Biochemist: The target is the bacterial UPF0102 protein ENI92_00230: MEHRRPGGRPGGPPETEVKDPRRDIGKRGERLAERYLKRRGLRTVERNLRRRSGEIDLLMQDGEELVVVEVRTLTREGGIDASHRIPSGMRRHVARVARELLAGLDDPPPPVRFDVCIVLLEPKPRVTHIPDAFRVDKL

The starting nanobody, numbered sequentially, is: QVQLVESGGGLVQPGGSLRLSCAASRSTSIILVMGWYRQAPGKERESVASHSIFGSIEYADSVKGRFTISRDNAKNTVYLQMNSLKPEDTAVYYCTTNALGVPDDSWGQGTQVTVSS

Co-folded model of the target and the binder:
């Protein structure tokens, strides 16, 4: 059970908020995916990157490539086959954010790769990394 | 490799302030993340603060509210403004970078910060 305090305190940490268990599961999945990818040689650039065009879970670096990582967290194995399908909305979302990021960099922009990590929490945490999971053309 | 030059360390009284700076060499590689680690005598090296090229900032809990990291992307330079310094902030402070296409993080030589009466 999460505690909630009325009001905020100036200059302190953010106010305690009502926790949504799904948000906690997602954050745990993202940390597990990040740790997994770091052991494979990727290095973190941003966590939970936010821009006007949207958000992405992780931005990492692999050699000369920037890697946009979308993390899908499942509590049970039963959904894993469906989780490998890439929704069309995800492609559009990621493309919008990627264009905004690249617009802020010098020409020519670095190559960008789009990976998916599927994190299964039960019975034991397991990460499935799908490198170069989809391509995004100009929108 | 990215070469790093730190400056700004020294001796200061408790409650005082120091400003560290770290300049990355003239590199054609994009410097994605710049940050600071510190190592006190007999302790493990720990992250203090980091600043990505895209503006994301992270701080260790022990320094939040007292330290401020800032970054000048045009100069490939990162700064650490350290206010309200305490004796436990005494350490060697290392600048570090993550650059695109460079296999390992780059580390500076370190600059000593001593907070003592």

Where do they meet?

Structural biologist: The binder's CDR loops cover target strand residues R43 to R47 and a neighbouring hydrophobic patch that includes L59, L66 and L101. All structures and outcomes here are computed predictions, without experimental confirmation. Each trial mutates the parent, the best binder so far.

Biochemist: What happens with L32I in CDR1, plus G101P and V102L in CDR3?

Structural biologist: The variant underperforms badly in silico, with no reliable pose. In the parent, L32 rests against target V45, Q61 and L66, while the backbones of 101 and 102 hydrogen-bond to target G63 and R43. Proline could disrupt that arrangement, but no mutation is isolated.

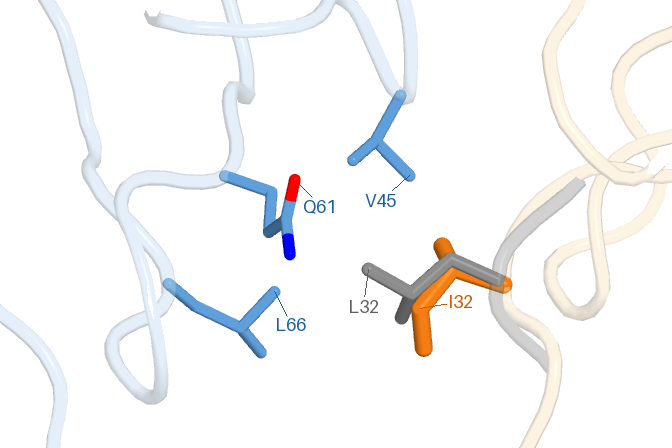
L32I overlaid on the parent's pose near V45, Q61 and L66, with the old side chain gray, the new orange and target residues blue. Dashes in these pictures mark polar contacts in a single prediction; the discussion ignores those that don't recur across predictions.

Biochemist: And P103I, in CDR3?

Structural biologist: It underperforms in silico. Both residues only graze target R43, so contacts don't explain it. Proline's rigidity may help shape the loop.

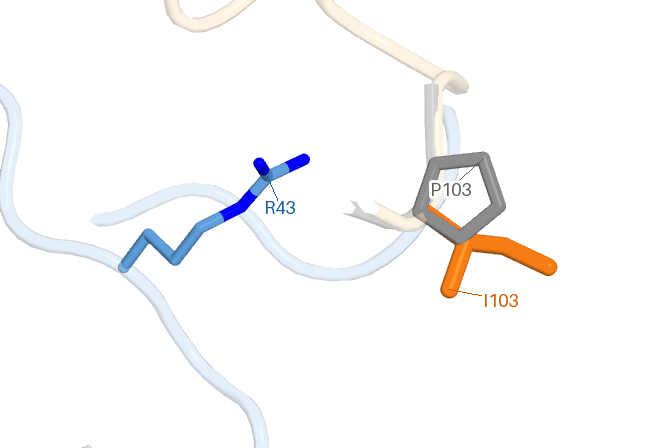
P103I beside target R43.

Biochemist: What about E58R in CDR2?

Structural biologist: This underperforms the parent in silico. A salt bridge to target R47 gives way to two nearby positive charges, which probably repel.

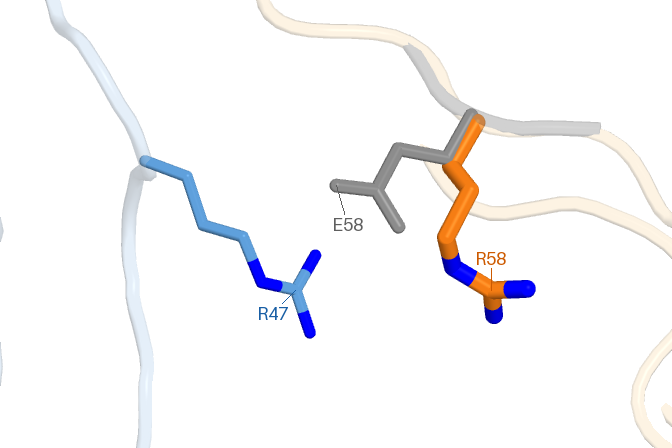
E58R beside target R47.

Biochemist: Suppose I30L in CDR1 accompanies L100F and V102G.

Structural biologist: Together they underperform heavily in silico. The parent's I30 and L100 both lean on target P110, with L100 also touching Q61, E64 and E65. The variant has no dependable pose, so I can't trace those contacts or V102's backbone bond.

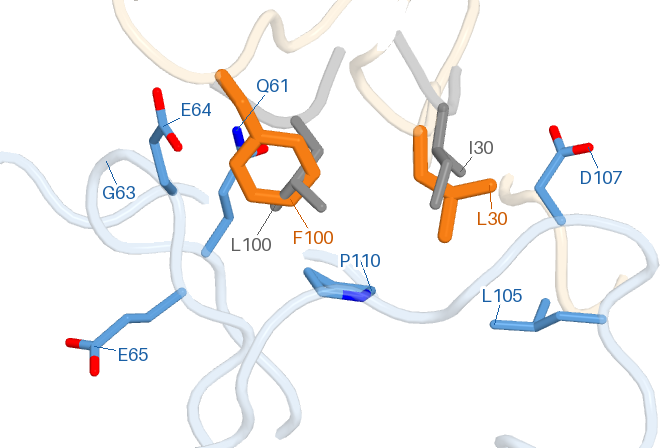
L100F and I30L near target Q61, E64, E65 and P110.

Biochemist: How does L100F fare with S52T in CDR2 and D104E in CDR3?

Structural biologist: Again it underperforms severely in silico, and its placement is uncertain. The parent's S52 hydrogen-bonds to target E46, whereas D104 only brushes R43. Sharing L100F with the previous trial makes that bulky ring a suspect, though it never appears alone.

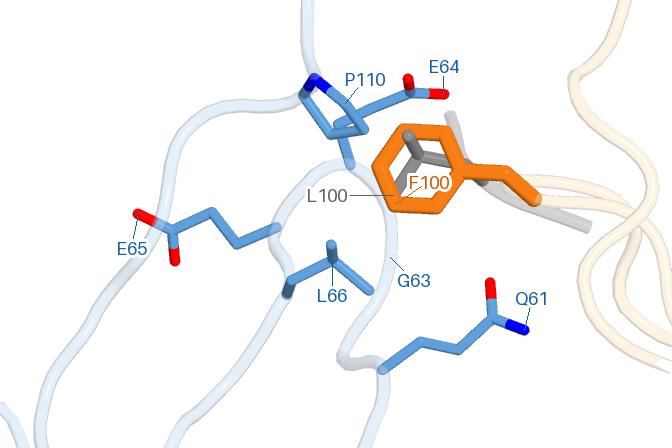
L100F near target Q61, E64, E65 and P110.

Biochemist: And I30T by itself?

Structural biologist: It outperforms the parent in silico and replaces it. The smaller, polar threonine gives up packing on target P110 and just skims L105, while binder L100 loses contact with Q61. Those losses don't explain the gain, though this edge may suit a polar group.

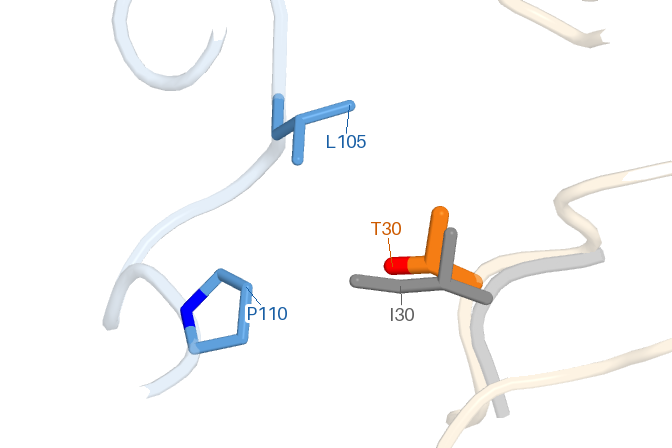
I30T near target L105 and P110.

Biochemist: What does G55Y do in CDR2?

Structural biologist: In silico, it underperforms. Tyrosine, like glycine, hardly reaches target E46, so the ring adds no evident contact, and the cause of the decline is unclear.

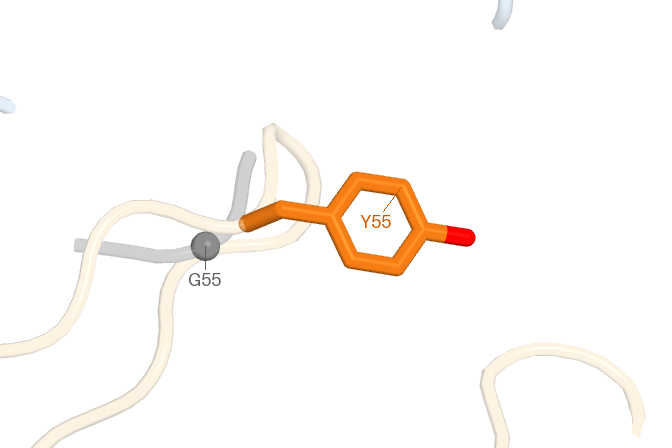
G55Y, with no target residue close enough to draw.

Biochemist: Take N98P, L100N and P103Y, all in CDR3.

Structural biologist: That set underperforms by a wide margin in silico. Position 98 still meets target R43, but Y103 has no stable contact, and N100 loses leucine's packing on target E64 and P110. The pose shifts, and binder G101 loses its backbone bond to target G63. Losing a hydrophobic anchor and moving a proline could both unsettle the loop.

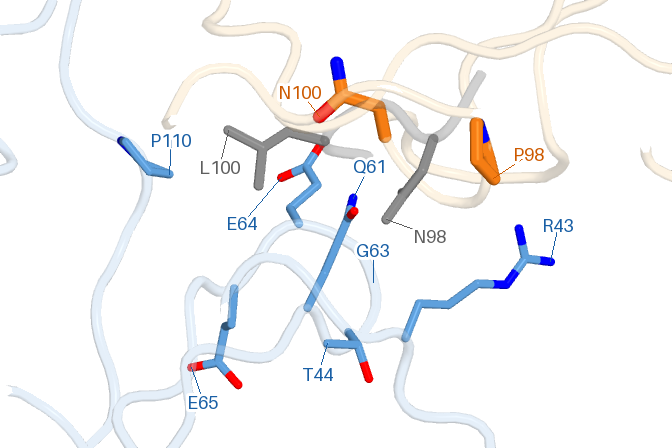
L100N and N98P near target R43, G63, E64 and P110.

Biochemist: How about L32F with the CDR2 mutations F54N and Y59S?

Structural biologist: They underperform drastically in silico, leaving no credible pose. Binder Y59 has no lasting target contact, but L32 and F54 both cover hydrophobic surface, F54 spanning target V45, L59, L101 and L105. A small polar asparagine seems a poor substitute, although the other mutations may contribute.

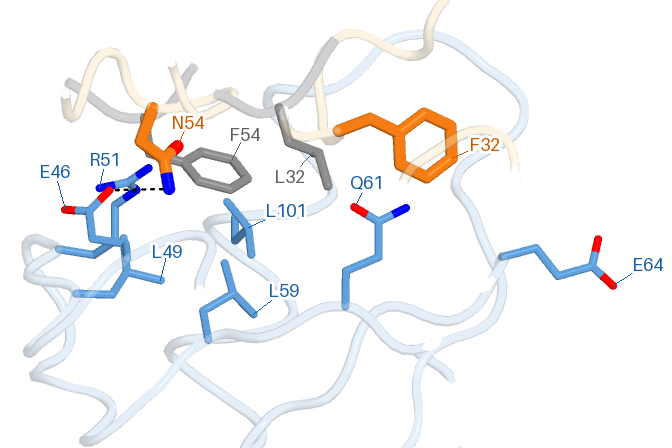
F54N and L32F near target E46, L59, Q61 and L101.

Biochemist: And Y59V with N98Y and A99Q?

Structural biologist: This trial also underperforms greatly in silico, without a settled pose. In the parent, N98 lies against target R43, and A99's backbone bonds to target Q61. The replacements might disturb CDR3's fit, but I can't separate their effects from Y59V.

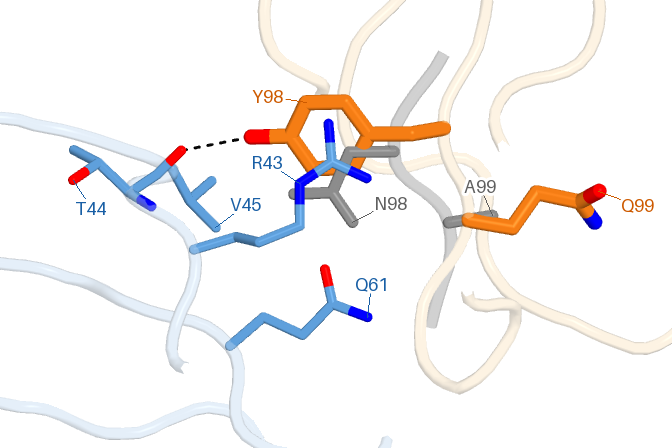
N98Y and A99Q near target R43, T44, V45 and Q61.

Biochemist: What about F54L alone?

Structural biologist: Leucine underperforms phenylalanine in silico. It keeps the backbone bond to target R51 and packing on E46 and L101, and gains L49, but loses V45, L59 and L105. The broader ring apparently fills this patch better.

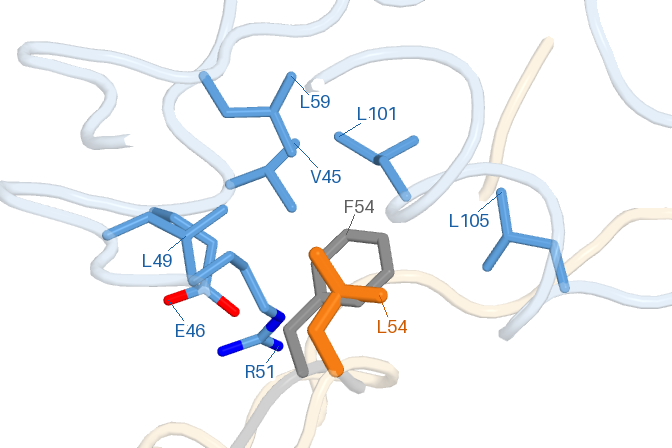
F54L among target V45, L49, L59, L101 and L105.

Biochemist: And F54Q with E58W and A99Y?

Structural biologist: The combination underperforms sharply in silico, with no trustworthy pose. It removes both the ring at 54 and the charge pairing with target R47, and enlarges the residue beside target Q61. Any of these could matter.

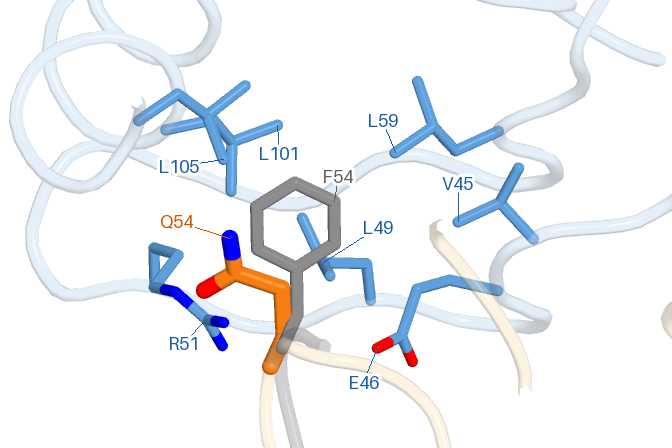
F54Q overlaid on the parent's pose near target V45, L59, L101 and L105.

Biochemist: What comes of V33I in CDR1, with S56L and N98L?

Structural biologist: This variant outperforms in silico and becomes the parent. Where S56 hydrogen-bonded to target E46, L56 bonds through its backbone and packs along T44, E46 and R47. L98 stays against target R43, while I33 loses valine's packing on V45. Binder T30 gains hydrogen bonds to target D107, and binder S52 to V45's backbone, though L32 loses Q61 and L66, and F54 its R51 bond. Closer pairing with the target strand may explain the gain, but the credit belongs to the set.

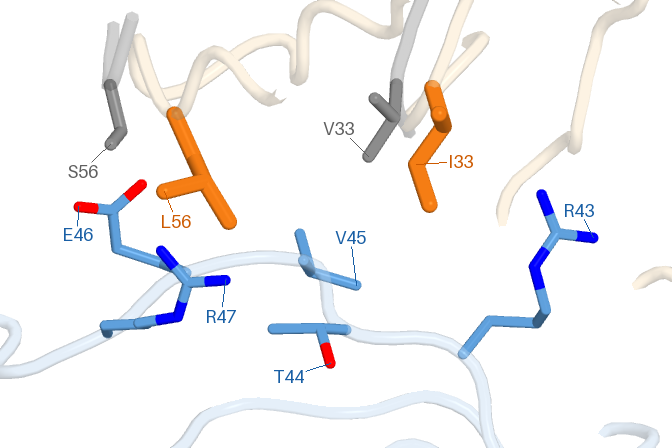
S56L and V33I along target R43 to R47.

Biochemist: And S29G in CDR1?

Structural biologist: It roughly matches the parent in silico, so the parent stays. Either residue only grazes target D107, suggesting this side chain matters little. Binder L32 regains target Q61 without evident benefit.

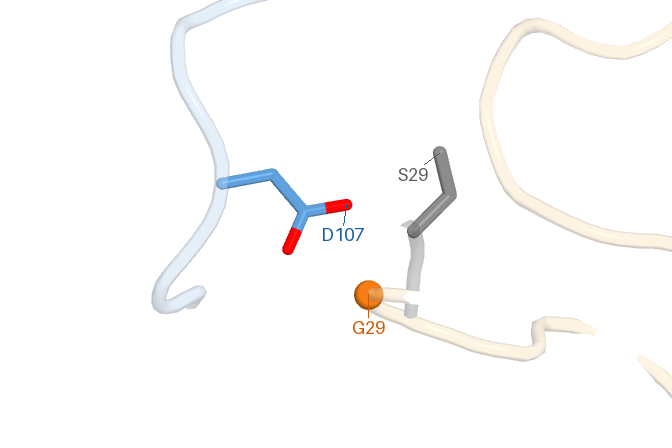
S29G beside target D107.

Biochemist: What about G55R, A99L and V102Y?

Structural biologist: The trio outperforms in silico and is carried forward. R55 gains a backbone hydrogen bond to target E46, while positions 99 and 102 keep the backbone bonds they now make to target Q61. Binder L32 recovers Q61, and F54 exchanges target L59 for R51. Arginine shows no salt bridge, so the new side chains may act through loop shape; their individual contributions are unknown.

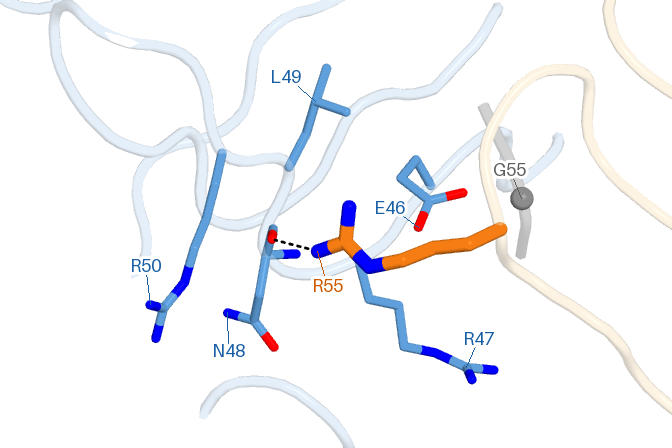
G55R near target E46 to R50.

Biochemist: And L32W with R55T and L56I?

Structural biologist: It underperforms by a large margin in silico. W32 loses target Q61 but reaches L59, L66, L101, L105 and P110. T55 hydrogen-bonds to target E46, and I56 packs along the strand without leucine's backbone bond. The pose shifts, and binder S52 loses its E46 bond. The extra packing may come at the expense of alignment.

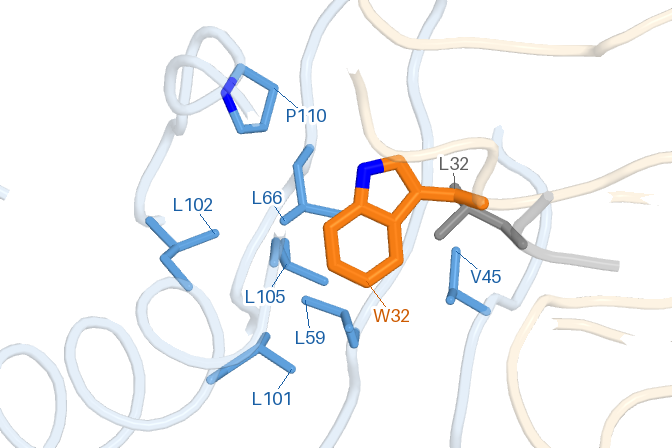
L32W among target V45, L59, L66, L101, L105 and P110.

Biochemist: Which design comes out best overall?

Structural biologist: The one carrying I30T, V33I, G55R, S56L, N98L, A99L and V102Y. It far outperforms the start in silico, with a confidently predicted interface: QVQLVESGGGLVQPGGSLRLSCAASRSTSTILIMGWYRQAPGKERESVASHSIFRLIEYADSVKGRFTISRDNAKNTVYLQMNSLKPEDTAVYYCTTLLLGYPDDSWGQGTQVTVSS

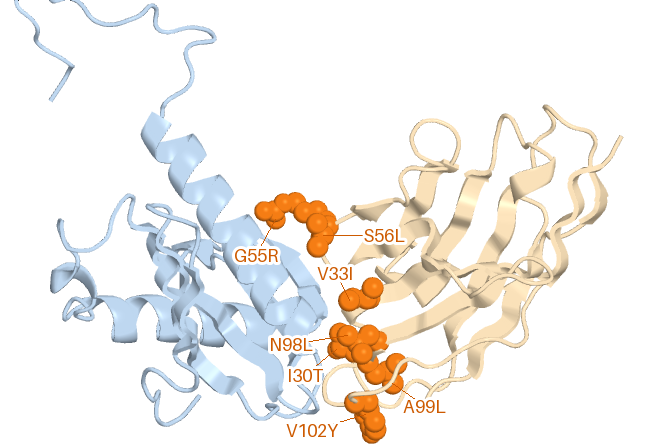
The final complex, with the target pale blue, the binder pale orange and side chains changed from the start as orange spheres.

Biochemist: So what does this target want from a binder?

Structural biologist: The predictions favor phenylalanine at binder position 54, against target V45, L49 and L101, and an acid at 58 facing target R47. Threonine suits 30, ultimately bonding to target D107, and proline suits 103.

The best design also keeps leucines at 32 and 100 on hydrophobic surface, serine at 52 bonded to the target strand, and aspartate at 105 paired with target R43. Leucines at 56 and 98 lie along that strand. Backbone bonds run from binder 55 and 56 to target E46, and from 99, 101 and 102 to target Q61. Support for these residues comes from contacts and grouped mutations, so it is less direct.

The predictions argue against leucine at 54, arginine at 58, tyrosine at 55 and isoleucine at 103. More tentatively, avoid polar residues at 54 and aromatics at 32 or 100, and don't assume that more contacts mean stronger predicted binding.